# Designing an antibody Fv against a bacterial DUF4911 domain-containing protein

The target was a bacterial DUF4911 domain-containing protein: MQLFHFIIRVPKEHSSFIYFQMEACEGLGFYSTLEFIPGQSFRDIDIKGPIEFKEETLDLLNGLKKSTKLEFLKDEVIIDS

The starting Fv, numbered sequentially along each chain: VH: QVQLVQSGAEVKKPGSSVKVSCKASGGTFSDSLVSWVRQAPGQGLEWMGWIFPTLGLTNYAQKFQGRVIITADESSNTAYMELNSLKSEDTAVYYCAKWILEETYIGGVGHFRITTIWGQGTMVTVSS VL: DIVLTQTPLSLPVSLGDQASISCRSSQSFLQSKGSSSVHWYLQKPGQSPKLLIYKGSNRISGVPDRFSGSGSGTDFTLKISRVEAEDLGVYFCSQYVLFLRITFGAGTKLELK

Computed backbone of the complex, before any changes:
């Protein structure tokens, strides 16, 4: 099974807004915050989902760039083994 | 225990504006969405829009775009909804609702869900 | 836009009856942006709406197990196995879409015969 895999970086104050958006769009994929140091000004968010939802997830995330400083750190396809 | 307390009922004339307040008591609006939903007498719920106060971001329902302004003042824990150019069909109870990401655990794994807390509602009557 | 169609609009019951409320979404996951399941609210007379069921079948804390939600795609159902007096009121389904746009069904009034 192929999964899209994004890692995005946002300011820490914006992470919950990303979570609201991902949670509301049930079925696109799973998201989690990667480990961070206390006081760190940013959060890295790991987003994975079925490859057939990659384009819709990109549409969401690219749309959110207009509202937040969202940077892609990783954009890959992985194999769920 | 968080409560949302809204301003009192208002009677308005057509063409005027109303600004309803919604104050969080026992908590804040941090990391939450504040949504405004109205209900005309005997009718269903109608979403008007929301604000994410941390970022000052808003999203308005198309029907109200251009007439509604939703704002928040984090220092006073108060959100506001202003509806302009009032008409008789704007007579309704106006609710604020706080939408919260709650972390829950299922089988030892953390998950988020969106939960809600609603204000008591504010009756706005528009009549000549 | 998403339209949620609830049926019936009025559901007269006797206490102890089973009740079933339908919510149909105008769009499915396959026809548009990623879909969320529906959420169910109860508005008791004179009160604000309260969330009962999140994401189709997940009861909110304190909601009795006589309430159950089911469905997928565009068709969703809320069932009450044995109606009690405190269950009376108006039930709304709701759905979220991309950028967290929100819609409500027109409501189903659960009332005594």
């Amino acid at each position: 099974m192929q999964l899209f895999h994004f890692i995005i970086r946002v300011p820490k104050e914006h992470s919950s807004f990303i979570y609201f958006q991902m949670e509301a769009c049930e079925g696109l994929g799973f998201y989690s915050t990667l480990e961070f140091i206390p006081g760190q000004s940013f959060r890295d968010i790991d987003i994975k989902g079925p490859i057939e939802f990659k384009e819709e997830t990109l549409d969401l995330l690219n749309g959110l760039k207009k509202s937040t400083k969202l940077e892609f750190l990783k954009d890959e396809v992985i194999i769920d083994s | 225990q968080v409560q949302l307390v809204q301003s009192g009922a208002e009677v308005k004339k057509p063409g005027s504006s109303v600004k309803v307040s919604c104050k969080a008591s026992g908590g804040t609006f941090s990391d939450s969405l504040v949504s405004w939903v109205r209900q005309a007498p005997g009718q269903g719920l109608e979403w008007m829009g929301w604000i994410f106060p941390t970022l000052g971001l808003t999203n308005y329902a198309q029907k109200f775009q251009g007439r509604v302004i939703i704002t928040a003042d984090e220092s006073s824990n108060t959100a506001y909804m202003e509806l302009n150019s009032l008409k008789s069909e704007d007579t309704a109870v106006y609710y604020c609702a706080k939408w919260i990401l709650e972390e829950t655990y299922i089988g030892g794994v953390g998950h988020f869900r969106i939960t809600t807390i609603w204000g008591q509602g504010t009756m706005v009557t528009v009549s000549s | 836009d998403i339209v949620l169609t609830q049926t019936p609009l009025s559901l007269p019951v006797s206490l102890g009856d089973q009740a079933s409320i339908s919510c149909r979404s105008s769009q499915s996951f396959l026809q548009s942006k990623g879909s969320s399941s529906v959420h169910w609210y109860l508005q008791k007379p004179g009160q604000s709406p309260k969330l009962l069921i999140y994401k189709g079948s997940n009861r909110i804390s304190g909601v009795p197990d006589r309430f159950s939600g089911s469905g997928s795609g565009t068709d969703f159902t809320l069932k009450i196995s044995r109606v009690e007096a405190e269950d009376l009121g108006v039930y709304f389904c709701s759905q979220y879409v991309l950028f967290l746009r929100i819609t409500f069904g027109a409501g189903t009034k659960l009332e005594l015969k």

All structures and binding effects here were predicted by a model, so experiments might show something different.

## The hydrophobic contacts and CDR-H3

The first variant combined VH L33I with VL S35D/S36G/L98V. VH L33 had rested on target F20 and VL L98 on target C25 and L60, while both serines grazed target E26. Predicted stability was essentially unchanged, so the starting design remained the parent sequence. VH I33 still met F20, VL V98 only brushed its partners, and VL positions 35 and 36 had no lasting contact. A new hydrogen bond from VL K55 to the target E23 backbone may have offset the shorter valine's reduced packing.

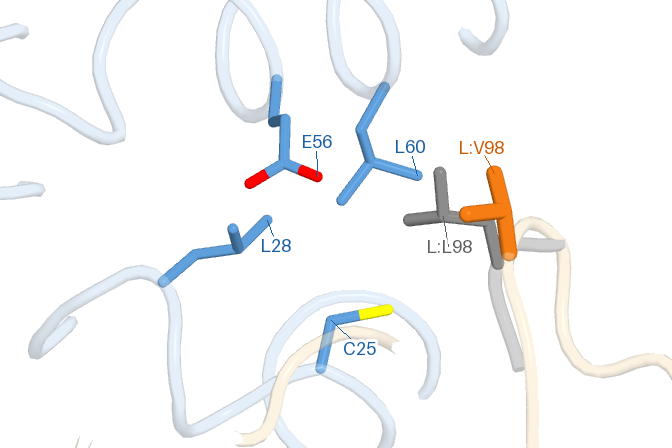
VL L98V beside target C25, L28, E56 and L60, with the old side chain gray, the new one orange and target residues blue. Here and below, any dashes link polar atoms that lie close in one sampled model; the text goes by what most predictions agree on, which may be fewer bonds.

VH T104I replaced a CDR-H3 residue that had no stable contact with the target. It was predicted to be neutral and was not kept. The isoleucine found no partner either, which probably explains the result, although VL L30 picked up target F53.

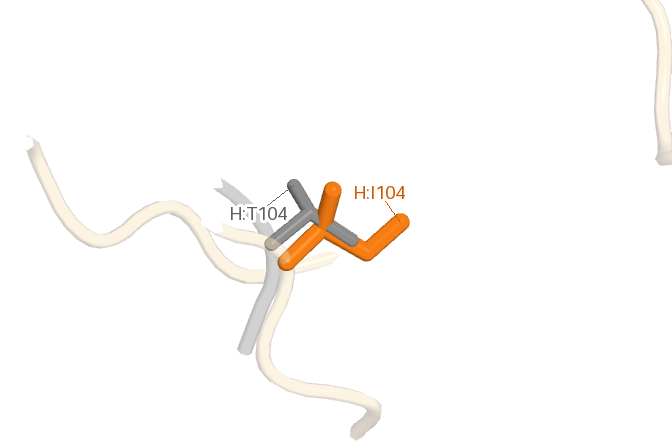
VH T104I, with no target residue near enough to be drawn.

Next came VH D31Y/F112V with VL G34K/Y96R. VH D31 had hydrogen-bonded to target S16, VH F112 lay against target Y19 and Y31, VL Y96 covered target A24, and VL G34 had no regular partner. The set was predicted to destabilize the complex and was dropped. VH Y31 reached target E13 and bonded to S16 through its backbone, and VL K34 formed a salt bridge with target E56. VH V112 and VL R96 kept the old partners, while VL F99 lost target G63. A smaller side chain against the tyrosines, or a charge beside nonpolar A24, may have outweighed the gains.

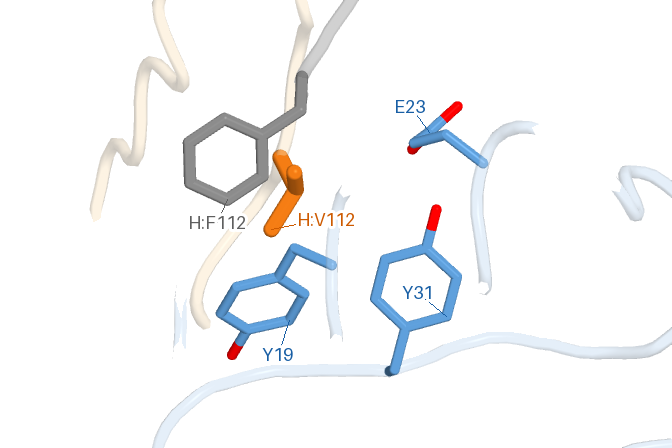
VH F112V with target Y19, E23 and Y31.

## CDR-L1 and the edges of the site

In VL F29L/S32T, the original phenylalanine had lightly touched target F53 and E56, and the serine had no persistent contact. This pair was predicted to destabilize the complex, so the parent sequence stayed. Neither new residue engaged the target. So faint a lost contact explains little, though the loop's shape may have depended on the original residues.

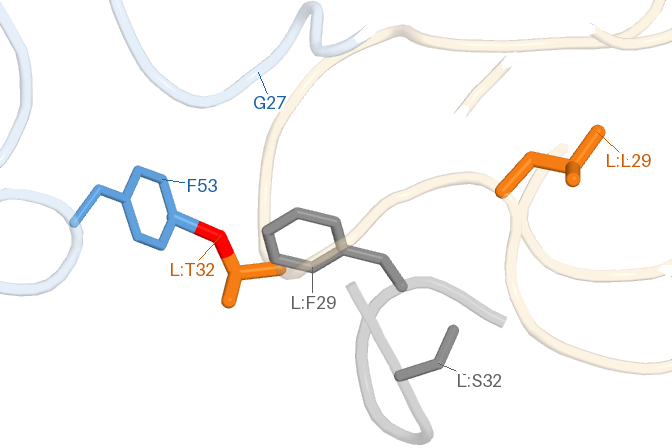
VL F29L/S32T near target G27 and F53, with the old binder overlaid on the new pose.

VH D31N with VL F99Y altered the hydrogen-bond partner of target S16 and the ring lying across target L60, G63 and L64. The modelled complex was about as stable as before, and neither replacement was retained. Asparagine preserved the hydrogen bond and tyrosine covered the same patch, suggesting that VH position 31 did not need a charge and VL position 99 had room for a hydroxyl.

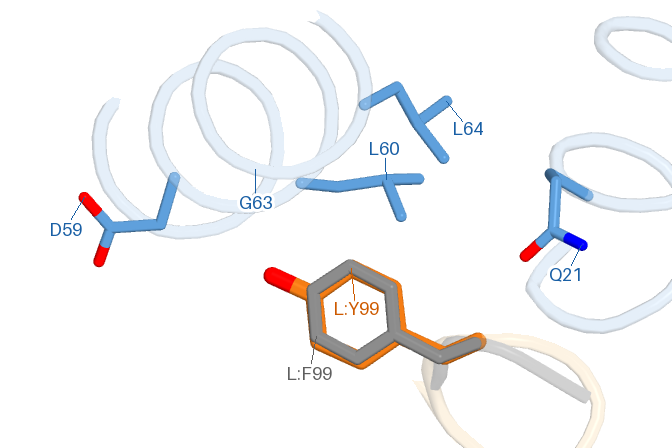
VL F99Y with target Q21, D59, L60, G63 and L64.

Another variant paired VH L57F with VL Y54F. The leucine had contacted target F17 and S67, and the framework tyrosine had leaned on and hydrogen-bonded to target E23. No real change in stability was predicted, leaving the parent sequence in place. VH F57 added target H14, but VH L55 lost F17 and VL F54 let go of E23, so gains and losses may have cancelled.

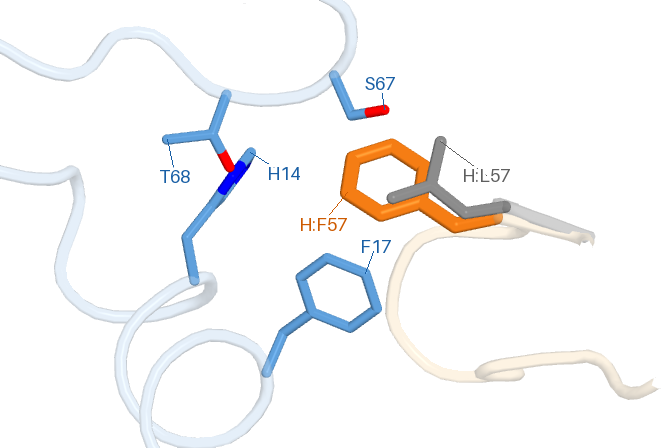
VH L57F among target H14, F17, S67 and T68.

VL S35H exchanged a serine that just reached target E26. It too was neutral in the prediction and was set aside. Histidine only skimmed E26 as well, and a new contact between VL Q31 and target F53 apparently added little.

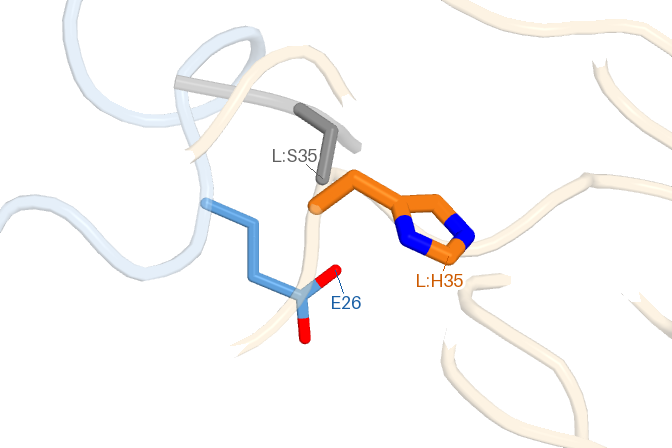
VL S35H next to target E26.

## Around target F17, F20 and C25

VH L33A/F52Y/F112I came with VL S35T. VH L33 and F52 had shared target F20, with F52 also on target F17. VH F112 had met target Y19 and Y31, and VL S35 grazed target E26. The combination was predicted to destabilize the complex and was discarded. The Fv shifted: VH Y52 hydrogen-bonded to target S16 and the F17 backbone, VH I112 moved to target T33 and F36, and VL T35 stayed peripheral. VH A33 still touched F20, but VH W50, L101 and I114 lost target F17, F20 and E23, respectively. The new polar contacts seemingly could not repay the disturbed central packing.

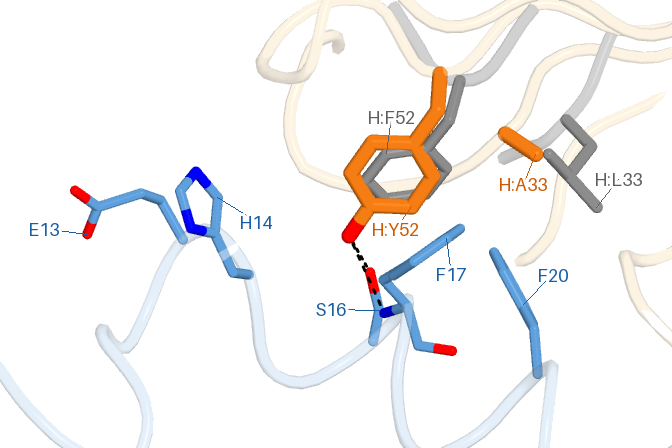
VH L33A/F52Y with target E13, H14, S16, F17 and F20.

VH L33E with VL L98Y replaced the leucine on target F20 and the one on target C25 and L60. A less stable complex was predicted, and the parent sequence was kept. The glutamate hardly reached F20, and the tyrosine held only C25. VH W50 also lost target F17, VH L57 lost target S67, and VL F99 lost L60. A carboxylate suits a phenyl ring poorly and the tyrosine may have been too bulky, so either could have been responsible.

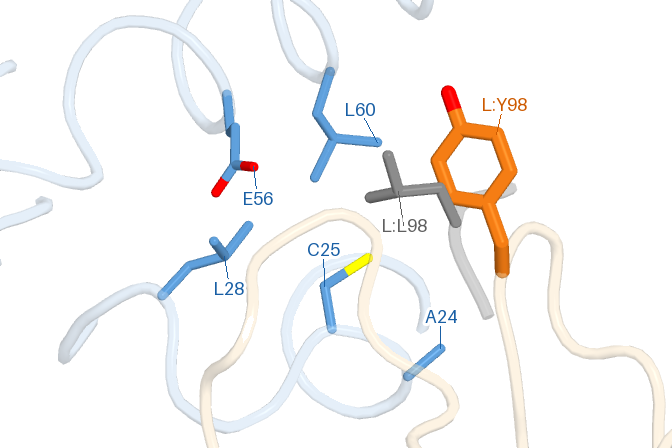
VL L98Y with target A24, C25, L28, E56 and L60.

## The light chain opposite target E23 and E26

VL S36T added a methyl group to a serine in glancing contact with target E26. Computed stability stayed about level, so it was not carried forward. Threonine settled against target C25 and E26, but extra contact at this edge appeared to be worth little.

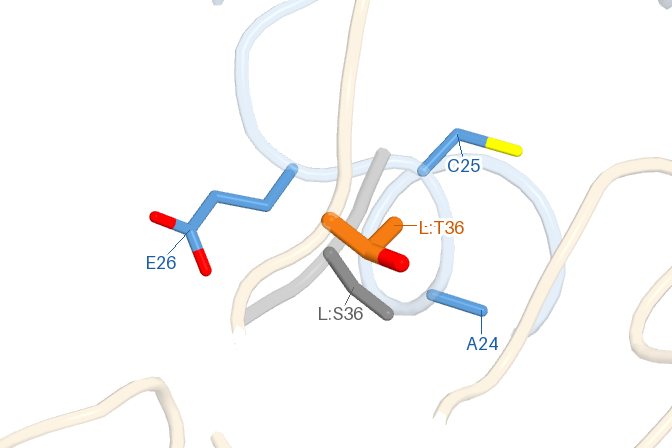
VL S36T beside target A24, C25 and E26.

VL Y54I replaced the framework tyrosine hydrogen-bonded to target E23. It was predicted to stabilize the complex, and this variant became the parent sequence. The isoleucine made no lasting target contact, while VL L30 gained target E56. The contacts do not readily explain the benefit. Phenylalanine here had also released E23, in a neutral pair of replacements, so an indirect effect of isoleucine on nearby loops is one possibility.

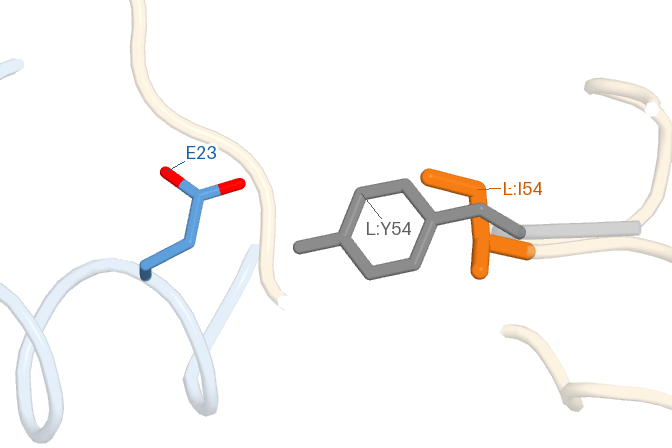
VL Y54I with target E23.

## Target Y19 and Y31, and the CDR-H2 face

VH L55V/F112R was then combined with VL S32G/S35F. In the parent sequence, VH L55 touched target H14 and F17, VH F112 touched target Y19 and Y31, VL S32 met target F53, and VL S35 brushed target E26. Together these replacements were predicted to stabilize the complex, and all were carried forward.

VH R112 kept both tyrosines and hydrogen-bonded to the Y31 backbone, while VH V55 lay against target E13 and H14. VL G32 gave up F53, but VL F35 covered it along with target G27, and VL L100 gained target Q21. Arginine's ability to lie along aromatic rings and the new phenylalanine packing were both plausible contributors, though neither was tested alone.

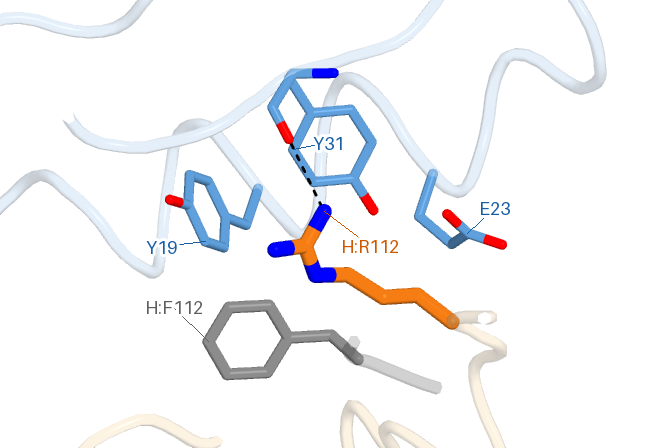
VH F112R with target Y19, E23 and Y31.

VH R112Y with VL L100V changed that arginine on target Y19 and Y31, plus a leucine touching target F20, Q21 and A24. The pair was predicted to destabilize the complex and was not adopted. VH Y112 retained only packing against Y31, and VL V100 no longer reached F20. Uncovering target Y19, F20 or both was the likely cost.

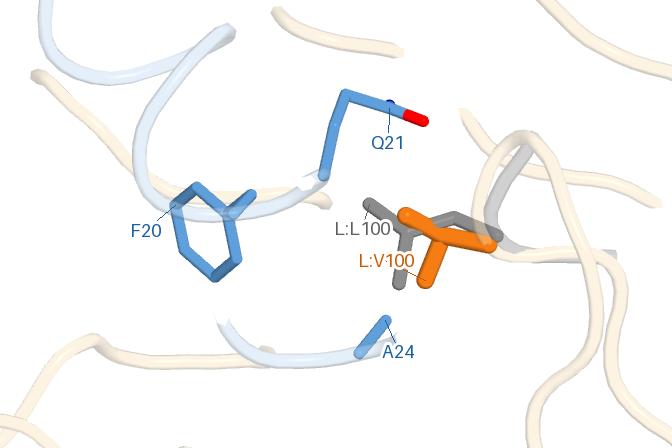
VL L100V with target F20, Q21 and A24.

VH L57S was paired with VL V97S. The leucine by now spanned target H14, F17 and S67, whereas the valine had no consistent partner. Predicted to stabilize the complex, this variant became the parent sequence. VH S57 kept F17 and hydrogen-bonded to S67, and VL S97 lightly touched target C25. VH V55 traded target E13 for F17 and S67, VH R112 gained target E23 but lost its backbone hydrogen bond, and VL L30 lost target E56. The small serine may have let CDR-H2 fit more closely, although the VL replacement could also have contributed.

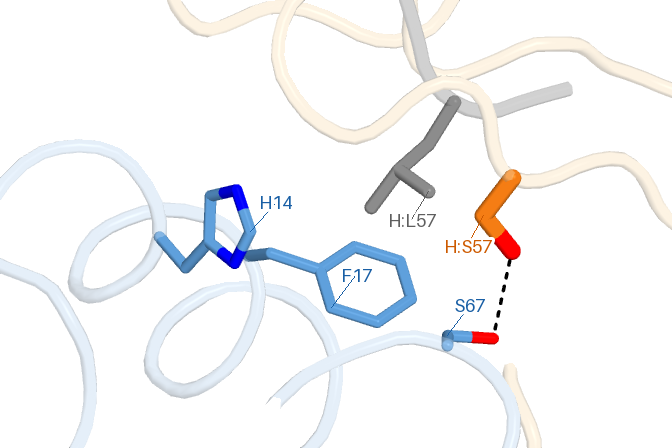
VH L57S with target H14, F17 and S67.

VH D31S/S57P came with VL F29I/Y96N. VH D31 and S57 had hydrogen-bonded to target S16 and S67, respectively, VL F29 grazed target E26 and G27, and VL Y96 sat on target A24. This variant was predicted to destabilize the complex severely and was rejected. Both hydrogen bonds disappeared, although VH P57 still touched target F17 and S67. VL N96 stayed on A24, VL I29 was disengaged, and VH R112 lost target E23. The missing bonds, proline's backbone restriction and the removal of aromatic bulk could each have mattered.

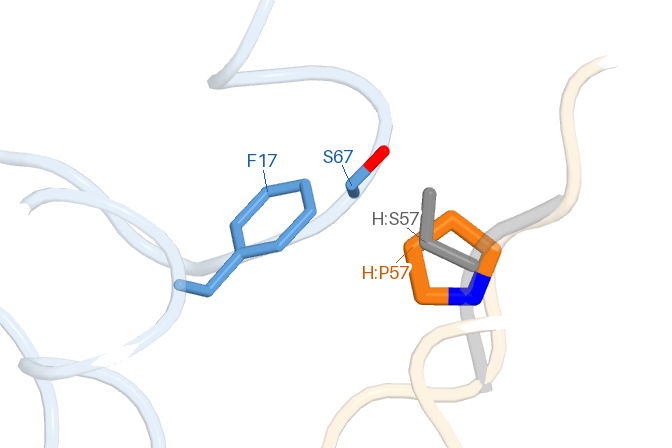
VH S57P beside target F17 and S67.

VH F52W/L101K/R113H was tried with VL L100N. VH F52 had contacted target S16, F17 and F20, and VH L101 target Y19, F20 and E23. VH R113 had skimmed E23, and VL L100 met F20 and target A24. Strong destabilization was predicted, and the parent sequence stood. The Fv could not be placed reliably, so no new contacts could be assigned. Surrounding F20 with extra bulk, a charge and a polar amide may have disrupted the hydrophobic centre.

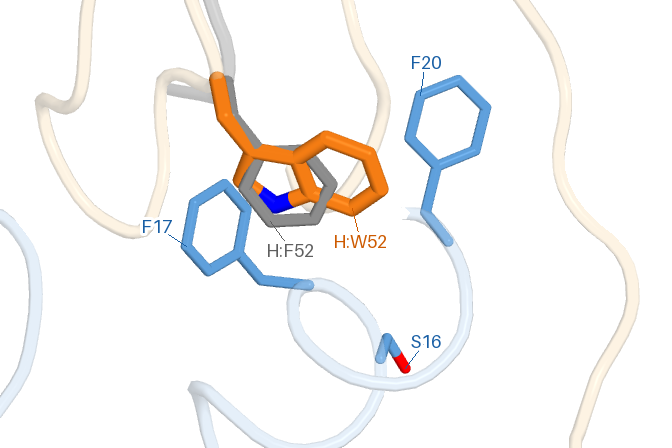
VH F52W with target S16, F17 and F20.

## The interface as a whole

The best design carried VH L55V/L57S/F112R and VL S32G/S35F/Y54I/V97S. Its interface was modelled with confidence, and its complex was predicted to be far more stable than the starting one.

Its sequence was: VH: QVQLVQSGAEVKKPGSSVKVSCKASGGTFSDSLVSWVRQAPGQGLEWMGWIFPTVGSTNYAQKFQGRVIITADESSNTAYMELNSLKSEDTAVYYCAKWILEETYIGGVGHRRITTIWGQGTMVTVSS VL: DIVLTQTPLSLPVSLGDQASISCRSSQSFLQGKGFSSVHWYLQKPGQSPKLLIIKGSNRISGVPDRFSGSGSGTDFTLKISRVEAEDLGVYFCSQYSLFLRITFGAGTKLELK

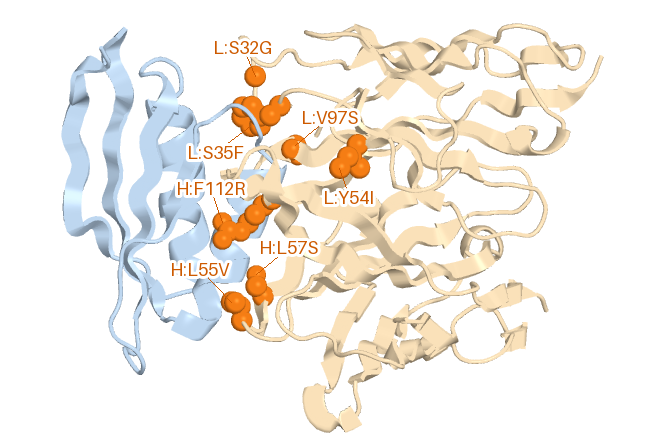
The final complex, with the target pale blue, the binder pale orange and side chains that differ from the start as orange spheres.

The predictions favored a hydrophobic cradle around target F17, F20 and A24, built from aromatic VH W50, VH F52 and VL Y96 and aliphatic VH L33, L101 and I114 and VL L100. Beside it, leucine at VL 98 and an aromatic ring at VL 99 covered the target L60 patch.

Around that centre, the favored designs had a hydrogen-bonding side chain at VH 31 for target S16, a small polar one at VH 57 for target S67, arginine at VH 112 along target Y19 and Y31, and VL K55 paired with target E23. Isoleucine at VL 54 was the only replacement predicted to help in isolation, despite lacking a steady target contact.

The predictions argued against putting charges or much smaller side chains in the cradle, losing contact with target Y19, or giving up the S16 and S67 hydrogen bonds, although each of these warnings came from variants with several replacements.